# Side-chain substitutions in a minibinder for a viral CSD domain-containing protein

The starting design is a 93-residue minibinder modelled against the CSD domain-containing protein of Florenciella sp. virus SA2, or possibly one domain of it.

Target sequence: MQELYQVKWFSKKKGYGFVEGKDHNEYFVHHTDIQVENGFRYLKQGELIVGVPEKMENDKVKLARIASPMEGGHLMCEVEKLNSHSRRENREEDDI

Starting binder: SASLTELIRERARGMSASEIIEFMQEMFRAFLNYIYRYRRRGRGGDDEEDEADEDEDDADDFDEDAGAAASAVIREFWALYKALWRILVRKAA

All structures and outcomes here are model predictions, untested by experiment.

The binder lies against the target mainly through its second and third helices, which a long, acidic loop connects. From helix 2, Ile21, Glu22 and Gln25 cover the target's Pro69–Met70 loop, with Ile21 also reaching target Leu4. Binder Met24 meets target Leu48, Phe28 lies along target Lys44 to Glu47, and both Phe28 and Leu32 touch target Met76.

From helix 3, Trp78 and Tyr81 rest against target Gly46, whose backbone forms a hydrogen bond with Tyr81. Binder Trp85 spans the target's strand residues Leu4, Tyr5, Gln6 and Leu48, while Leu88 and Val89 meet target Leu4 and Lys22, respectively.

Each variant is compared with its parent, the best design up to that point.

## Variant 1: Asp46Trp

What happens when a tryptophan replaces an aspartate in the binder's long loop?

Prediction: The modelled interaction is about as strong as before. Asp46 has a backbone hydrogen bond to target Arg87, whereas Trp46 finds no lasting partner. Elsewhere, binder Ala92 comes into contact with target Lys22. The starting design remains the parent.

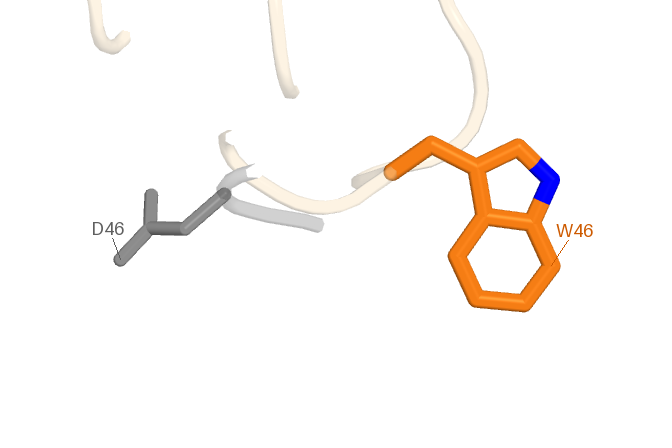
Asp46Trp, with the old binder overlaid on the new pose, the old side chain gray and the new one orange; target residues, blue in close-ups, are too distant to appear. Here and below, any dashes link polar atoms that lie close in one sampled model; the text goes by what most predictions agree on, which may be fewer bonds.

## Variant 2: Gln25His

How does the binder respond to histidine in place of glutamine in helix 2?

Prediction: This substitution is predicted to improve binding. His25 keeps the glutamine's contacts with target Pro69 and Met70, reaches Met76 as well, and forms a hydrogen bond to the backbone of target His74. A flat ring with polar nitrogens plausibly suits a site where nonpolar side chains border an accessible backbone.

Binder Ala92 also touches target Lys22, but that contact came with no net gain in Asp46Trp, so the histidine's own contacts are the likelier explanation. This variant becomes the parent.

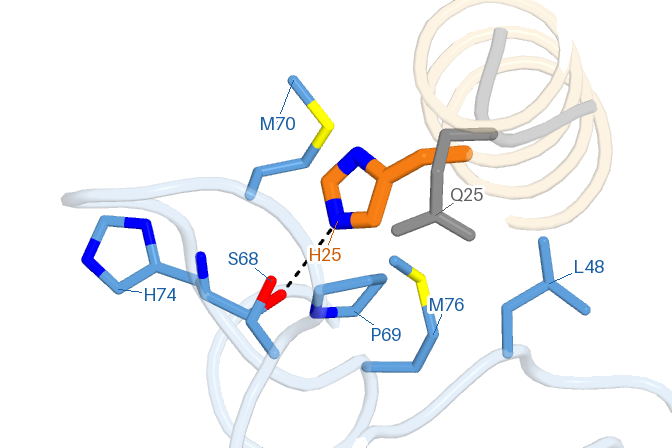
Gln25His among target Leu48, Ser68, Pro69, Met70, His74 and Met76.

## Variant 3: Asp60Ala

What follows from trading a negative charge in the loop for a methyl group?

Prediction: Binding is expected to stay much the same. Neither Asp60 nor Ala60 holds a contact with the target, and the parent is retained.

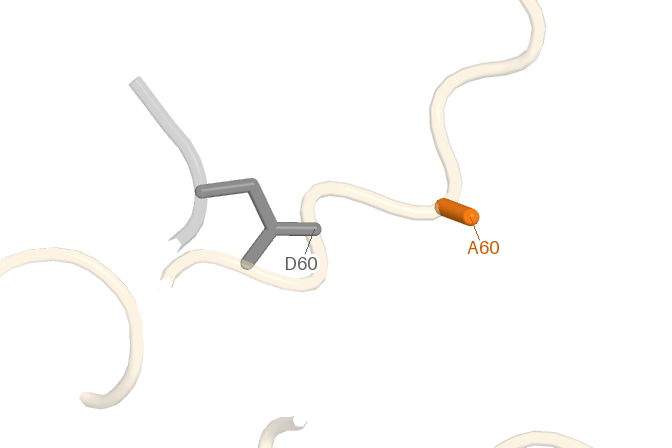
Asp60Ala, with the old binder superposed on the new pose and no target residue in range.

## Variant 4: His25Arg

How does arginine compare with histidine at binder position 25?

Prediction: The variant is far less likely to bind, by the model. Arg25 has no steady contact with the target, so the histidine's packing against Pro69, Met70 and Met76 and its hydrogen bond to His74 are gone. The binder also adopts a different pose.

Since both glutamine and histidine fit here, the site evidently accepts polar atoms. The likelier problem is arginine's length and positive charge against a largely nonpolar patch. His25 stays.

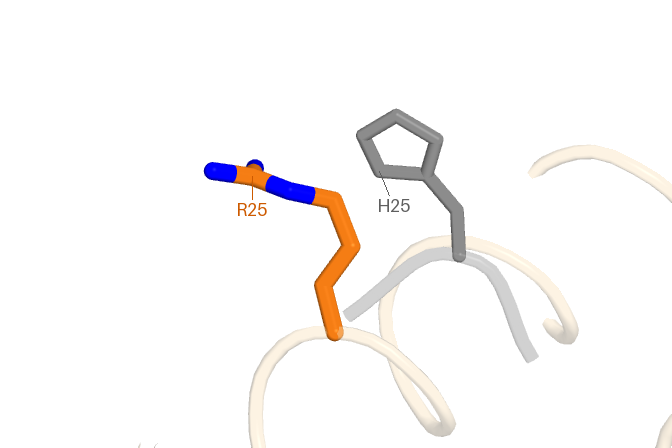
His25Arg, with the old binder laid over the new pose and no target residue near enough to draw.

## Variant 5: Asp47Pro

What is the effect of a proline in the binder's loop?

Prediction: The modelled interaction is essentially unchanged. Proline restricts the backbone, but position 47 has no persistent target contact with either side chain. The parent keeps Asp47.

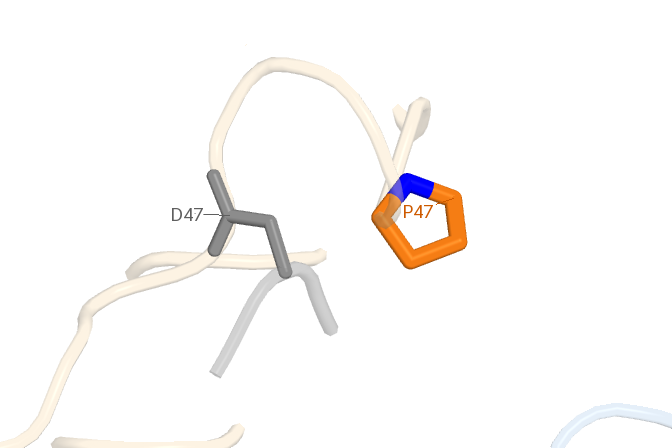
Asp47Pro, with the old binder aligned to the new pose and the target out of range.

## Variant 6: Glu51Ala

What does shortening a loop glutamate to alanine do?

Prediction: Little difference in binding is expected. Neither residue engages the target steadily. Binder His25 loses its contact with target Pro69, and binder Ala92 its contact with Lys22, without evident cost. The substitution is not carried forward.

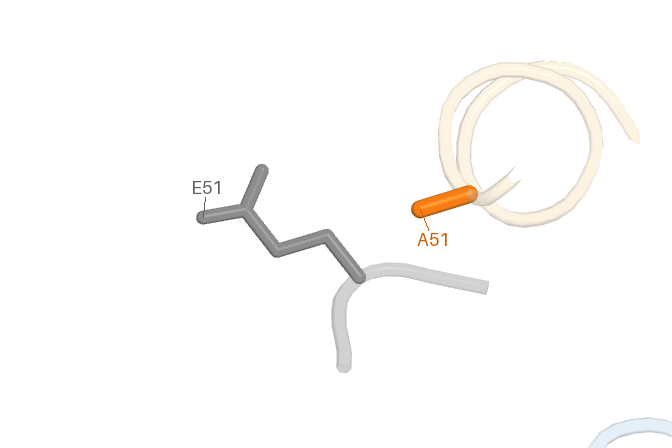
Glu51Ala, with the old binder overlaid on the new pose and no target residue nearby.

## Variant 7: Asp58Gly

How does the design fare with glycine at loop position 58?

Prediction: It is about as likely to bind as its parent, by the model. Glycine removes a charge and frees the backbone, but neither residue maintains a target contact. Asp58 stays.

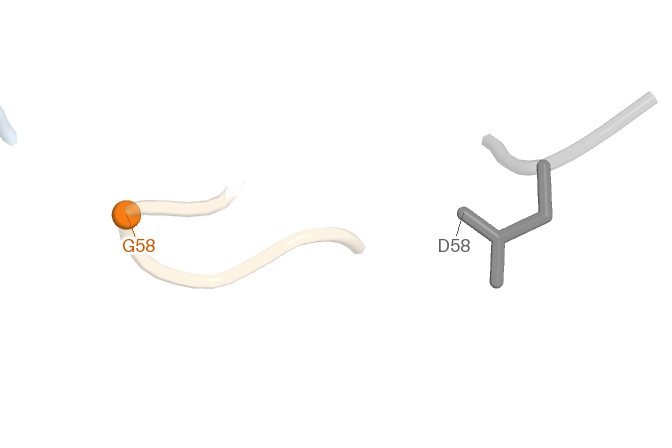
Asp58Gly, with the old binder superposed on the new pose and no target residue within reach.

## Variant 8: Ala92Met

What happens when methionine replaces alanine at the end of helix 3?

Prediction: The modelled interaction gets stronger. Ala92 touches only target Lys22. Met92 keeps that contact, extends to target Leu4 and gains a backbone hydrogen bond with Lys22.

Methionine's flexible, nonpolar chain probably covers surface that alanine cannot reach, lying against both the leucine and the hydrocarbon part of the lysine. The hydrogen bond may reflect how the helix end settles. The new parent is Gln25His/Ala92Met.

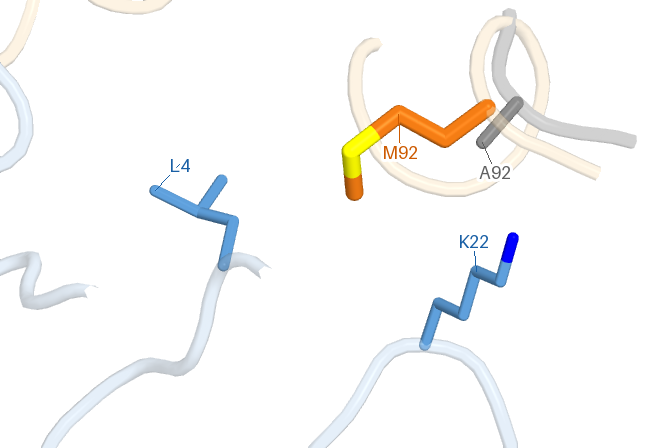
Ala92Met beside target Leu4 and Lys22.

## Variant 9: Leu88Tyr

One helical turn earlier, how does tyrosine compare with leucine?

Prediction: Leu88Tyr is predicted to impair binding. Tyr88 still meets target Leu4, as the leucine does, but binder Met92 no longer nestles against Leu4 or Lys22. The bulky, rigid ring may crowd its neighbour out of position while adding no new partner of its own. Leu88 is retained.

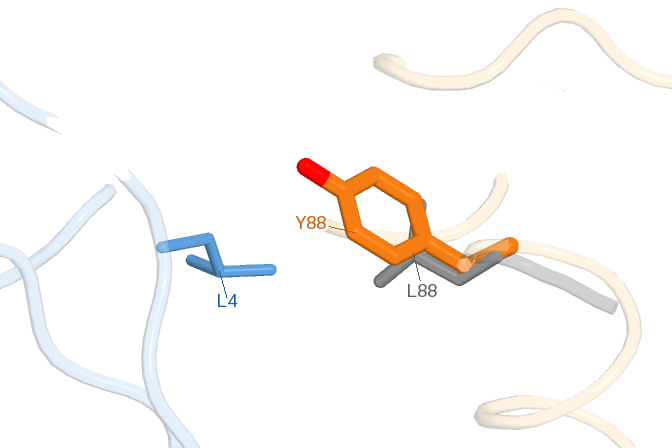
Leu88Tyr next to target Leu4.

## Variant 10: Glu51Ala

What does this loop substitution do in a parent that carries Met92?

Prediction: Modelled binding again holds level. Neither glutamate nor alanine makes a lasting target contact, and the parent stands.

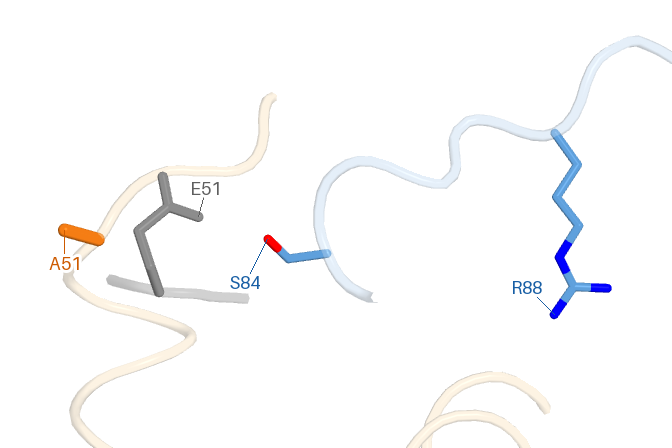
Glu51Ala, shown with target Ser84 and Arg88.

## Variant 11: Ile21Val

What follows from shortening this helix 2 side chain by one carbon?

Prediction: No clear change in binding is predicted. Val21 touches target Leu4 and Pro69 just as Ile21 does, suggesting that either branched, nonpolar residue serves. The pose shifts, and binder Arg29 loses a contact it has with target Met76 in the parent. Ile21 stays.

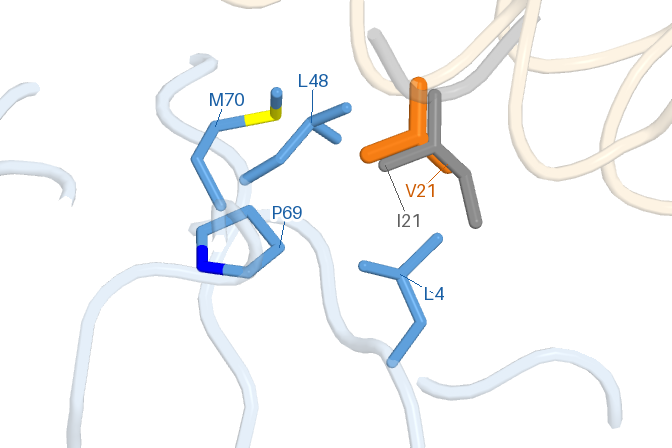
Ile21Val with target Leu4, Leu48, Pro69 and Met70.

## Variant 12: Asp61Gly

How does glycine compare with aspartate at loop position 61?

Prediction: The two designs are about equally likely to bind, by the model. This position has no stable partner on the target before or after, and the parent is unchanged.

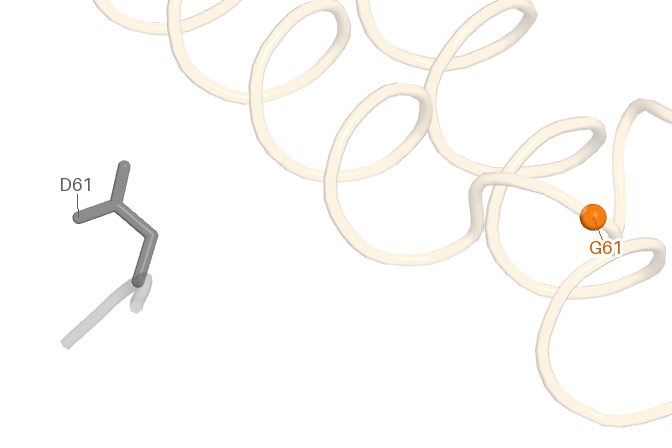
Asp61Gly, with the old binder laid over the new pose and no target residue close by.

## Variant 13: Lys82Arg

What results from exchanging one basic residue for another in helix 3?

Prediction: The exchange is predicted to be roughly neutral for binding. Although position 82 adjoins the binder's interface residue Tyr81, neither lysine nor arginine holds on to the target. Lys82 stays.

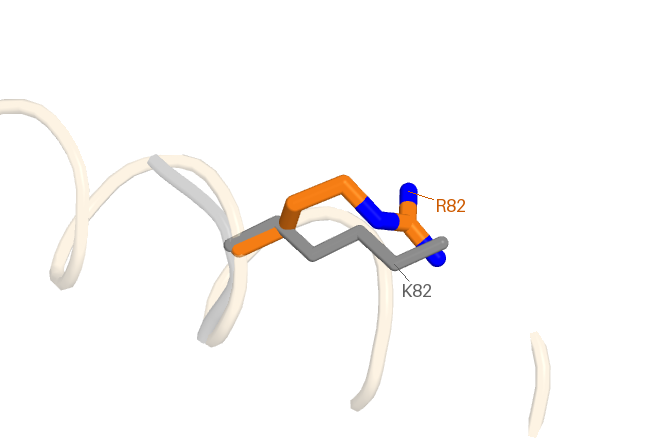
Lys82Arg, with no target residue close enough to show.

## Variant 14: Asn33Lys

What happens when a helix 2 asparagine becomes lysine?

Prediction: The modelled interaction keeps about the same strength. In the parent, Asn33 forms a hydrogen bond with target Asn83. Lys33 only grazes that residue, and the pose shifts. The bond seems dispensable, perhaps because water can satisfy the same polar groups. The parent keeps Asn33.

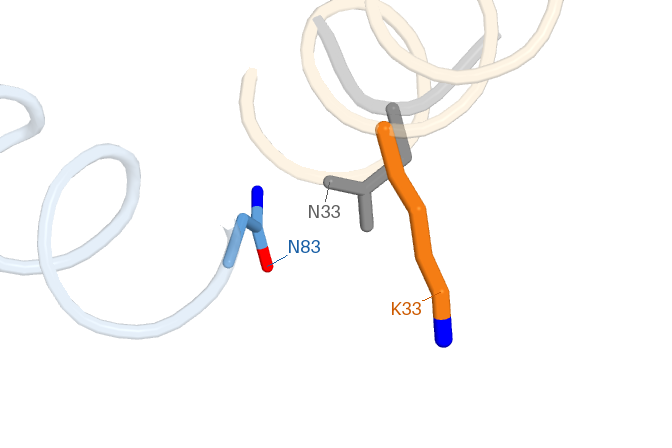
Asn33Lys near target Asn83.

## Variant 15: Asp60Phe

What does an aromatic ring do at loop position 60?

Prediction: Expected binding hardly moves. Like aspartate and alanine, phenylalanine forms no steady target contact here, so its nonpolar surface appears to go unused. Asp60 is retained.

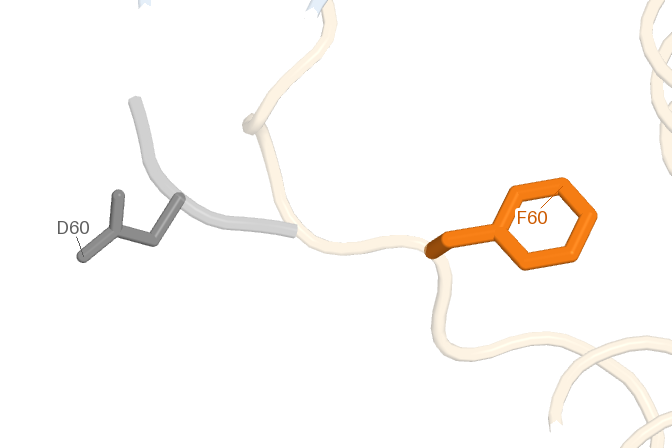
Asp60Phe, with the old binder aligned to the new pose and no target residue in range.

## Variant 16: Asp58Gly

How does glycine at position 58 fare alongside Met92?

Prediction: The variant matches its parent in predicted binding. Asp58 now brushes target Lys12 and Lys44, while Gly58 has no lasting contact. Despite the opposite charges, so faint an encounter apparently contributes little. Asp58 stays.

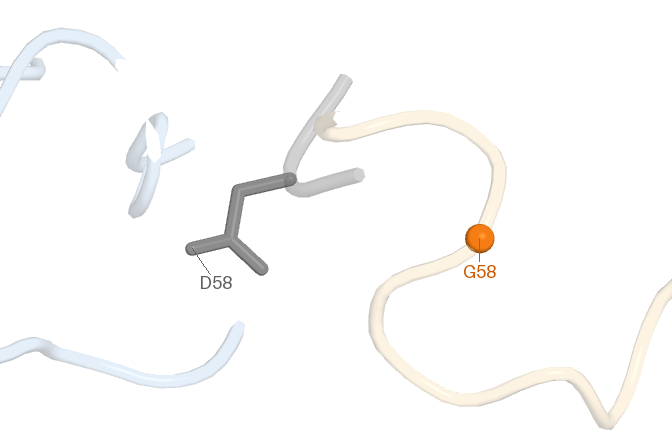
Asp58Gly, with the old binder overlaid on the new pose and the target too distant to draw.

## Variant 17: Tyr36Phe

What is the effect of removing the hydroxyl from this helix 2 tyrosine?

Prediction: By the model, the design is about as likely to bind as before. Tyr36 lies against target Arg87, and Phe36 touches both Arg87 and Asn83. The ring apparently maintains the contact without the hydroxyl, and the added neighbour brings no clear gain. Tyr36 is kept.

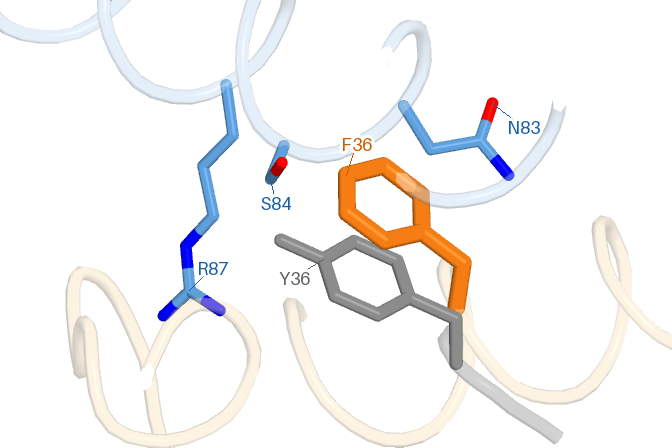
Tyr36Phe with target Asn83, Ser84 and Arg87.

## Variant 18: Gly44Asn

What happens when a loop glycine becomes asparagine?

Prediction: Modelled binding remains much as it is. Neither residue settles against the target, leaving the new amide without a steady partner there. The parent is retained.

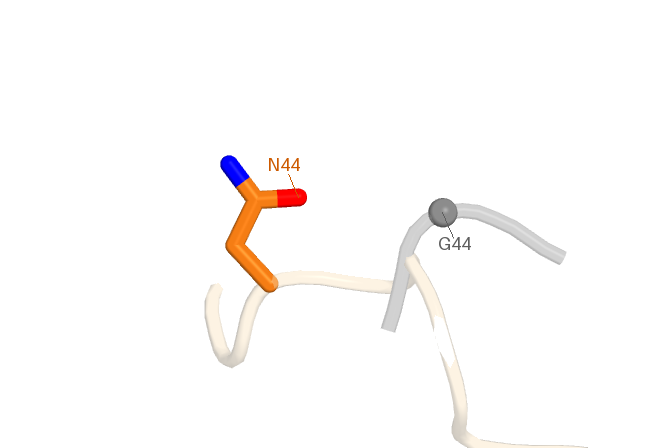
Gly44Asn, with the old binder superposed on the new pose and no target residue nearby.

## The resulting design: Gln25His/Ala92Met

The best design overall is Gln25His/Ala92Met. Its interface is modelled with confidence, and it is predicted to bind far better than the starting design.

Final binder: SASLTELIRERARGMSASEIIEFMHEMFRAFLNYIYRYRRRGRGGDDEEDEADEDEDDADDFDEDAGAAASAVIREFWALYKALWRILVRKMA

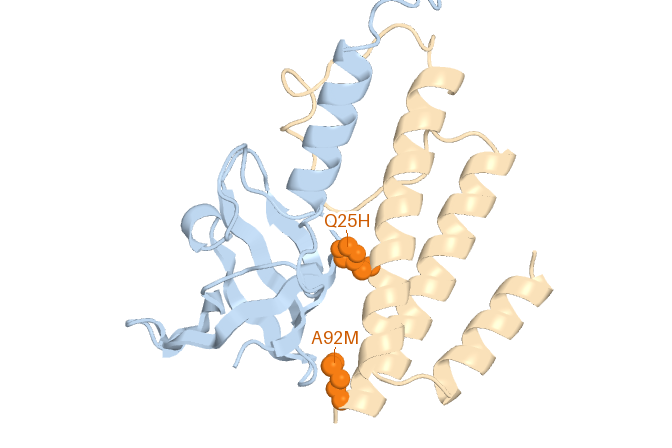
The whole final complex, with the target pale blue, the binder pale orange and the side chains that differ from the start as orange spheres.

## What this target wants from a binder

The predictions favor a largely nonpolar face on two helices, with well-placed hydrogen bonds. Binder Phe28, Trp78, Tyr81 and Trp85 supply aromatic surface around target Gly46 and the nearby strands. Met24 and Leu32 add nonpolar contacts, and Glu22 meets target Met70. None of these is varied, so their roles are inferred from structure alone.

At binder position 25, the model prefers histidine, which can lie against target Pro69, Met70 and Met76 while bonding to the His74 backbone. Around target Leu4, it favors aliphatic side chains: methionine at 92, leucine at 88, and isoleucine or valine at 21. Toward target Asn83 and Arg87 it is more permissive, accepting asparagine or lysine at 33 and either tyrosine or phenylalanine at 36.

The predictions argue against arginine at 25 and tyrosine at 88. They also give no reason to pursue the loop substitutions tried here, since the computed gains come from helix positions that already touch the target and can reach more of it.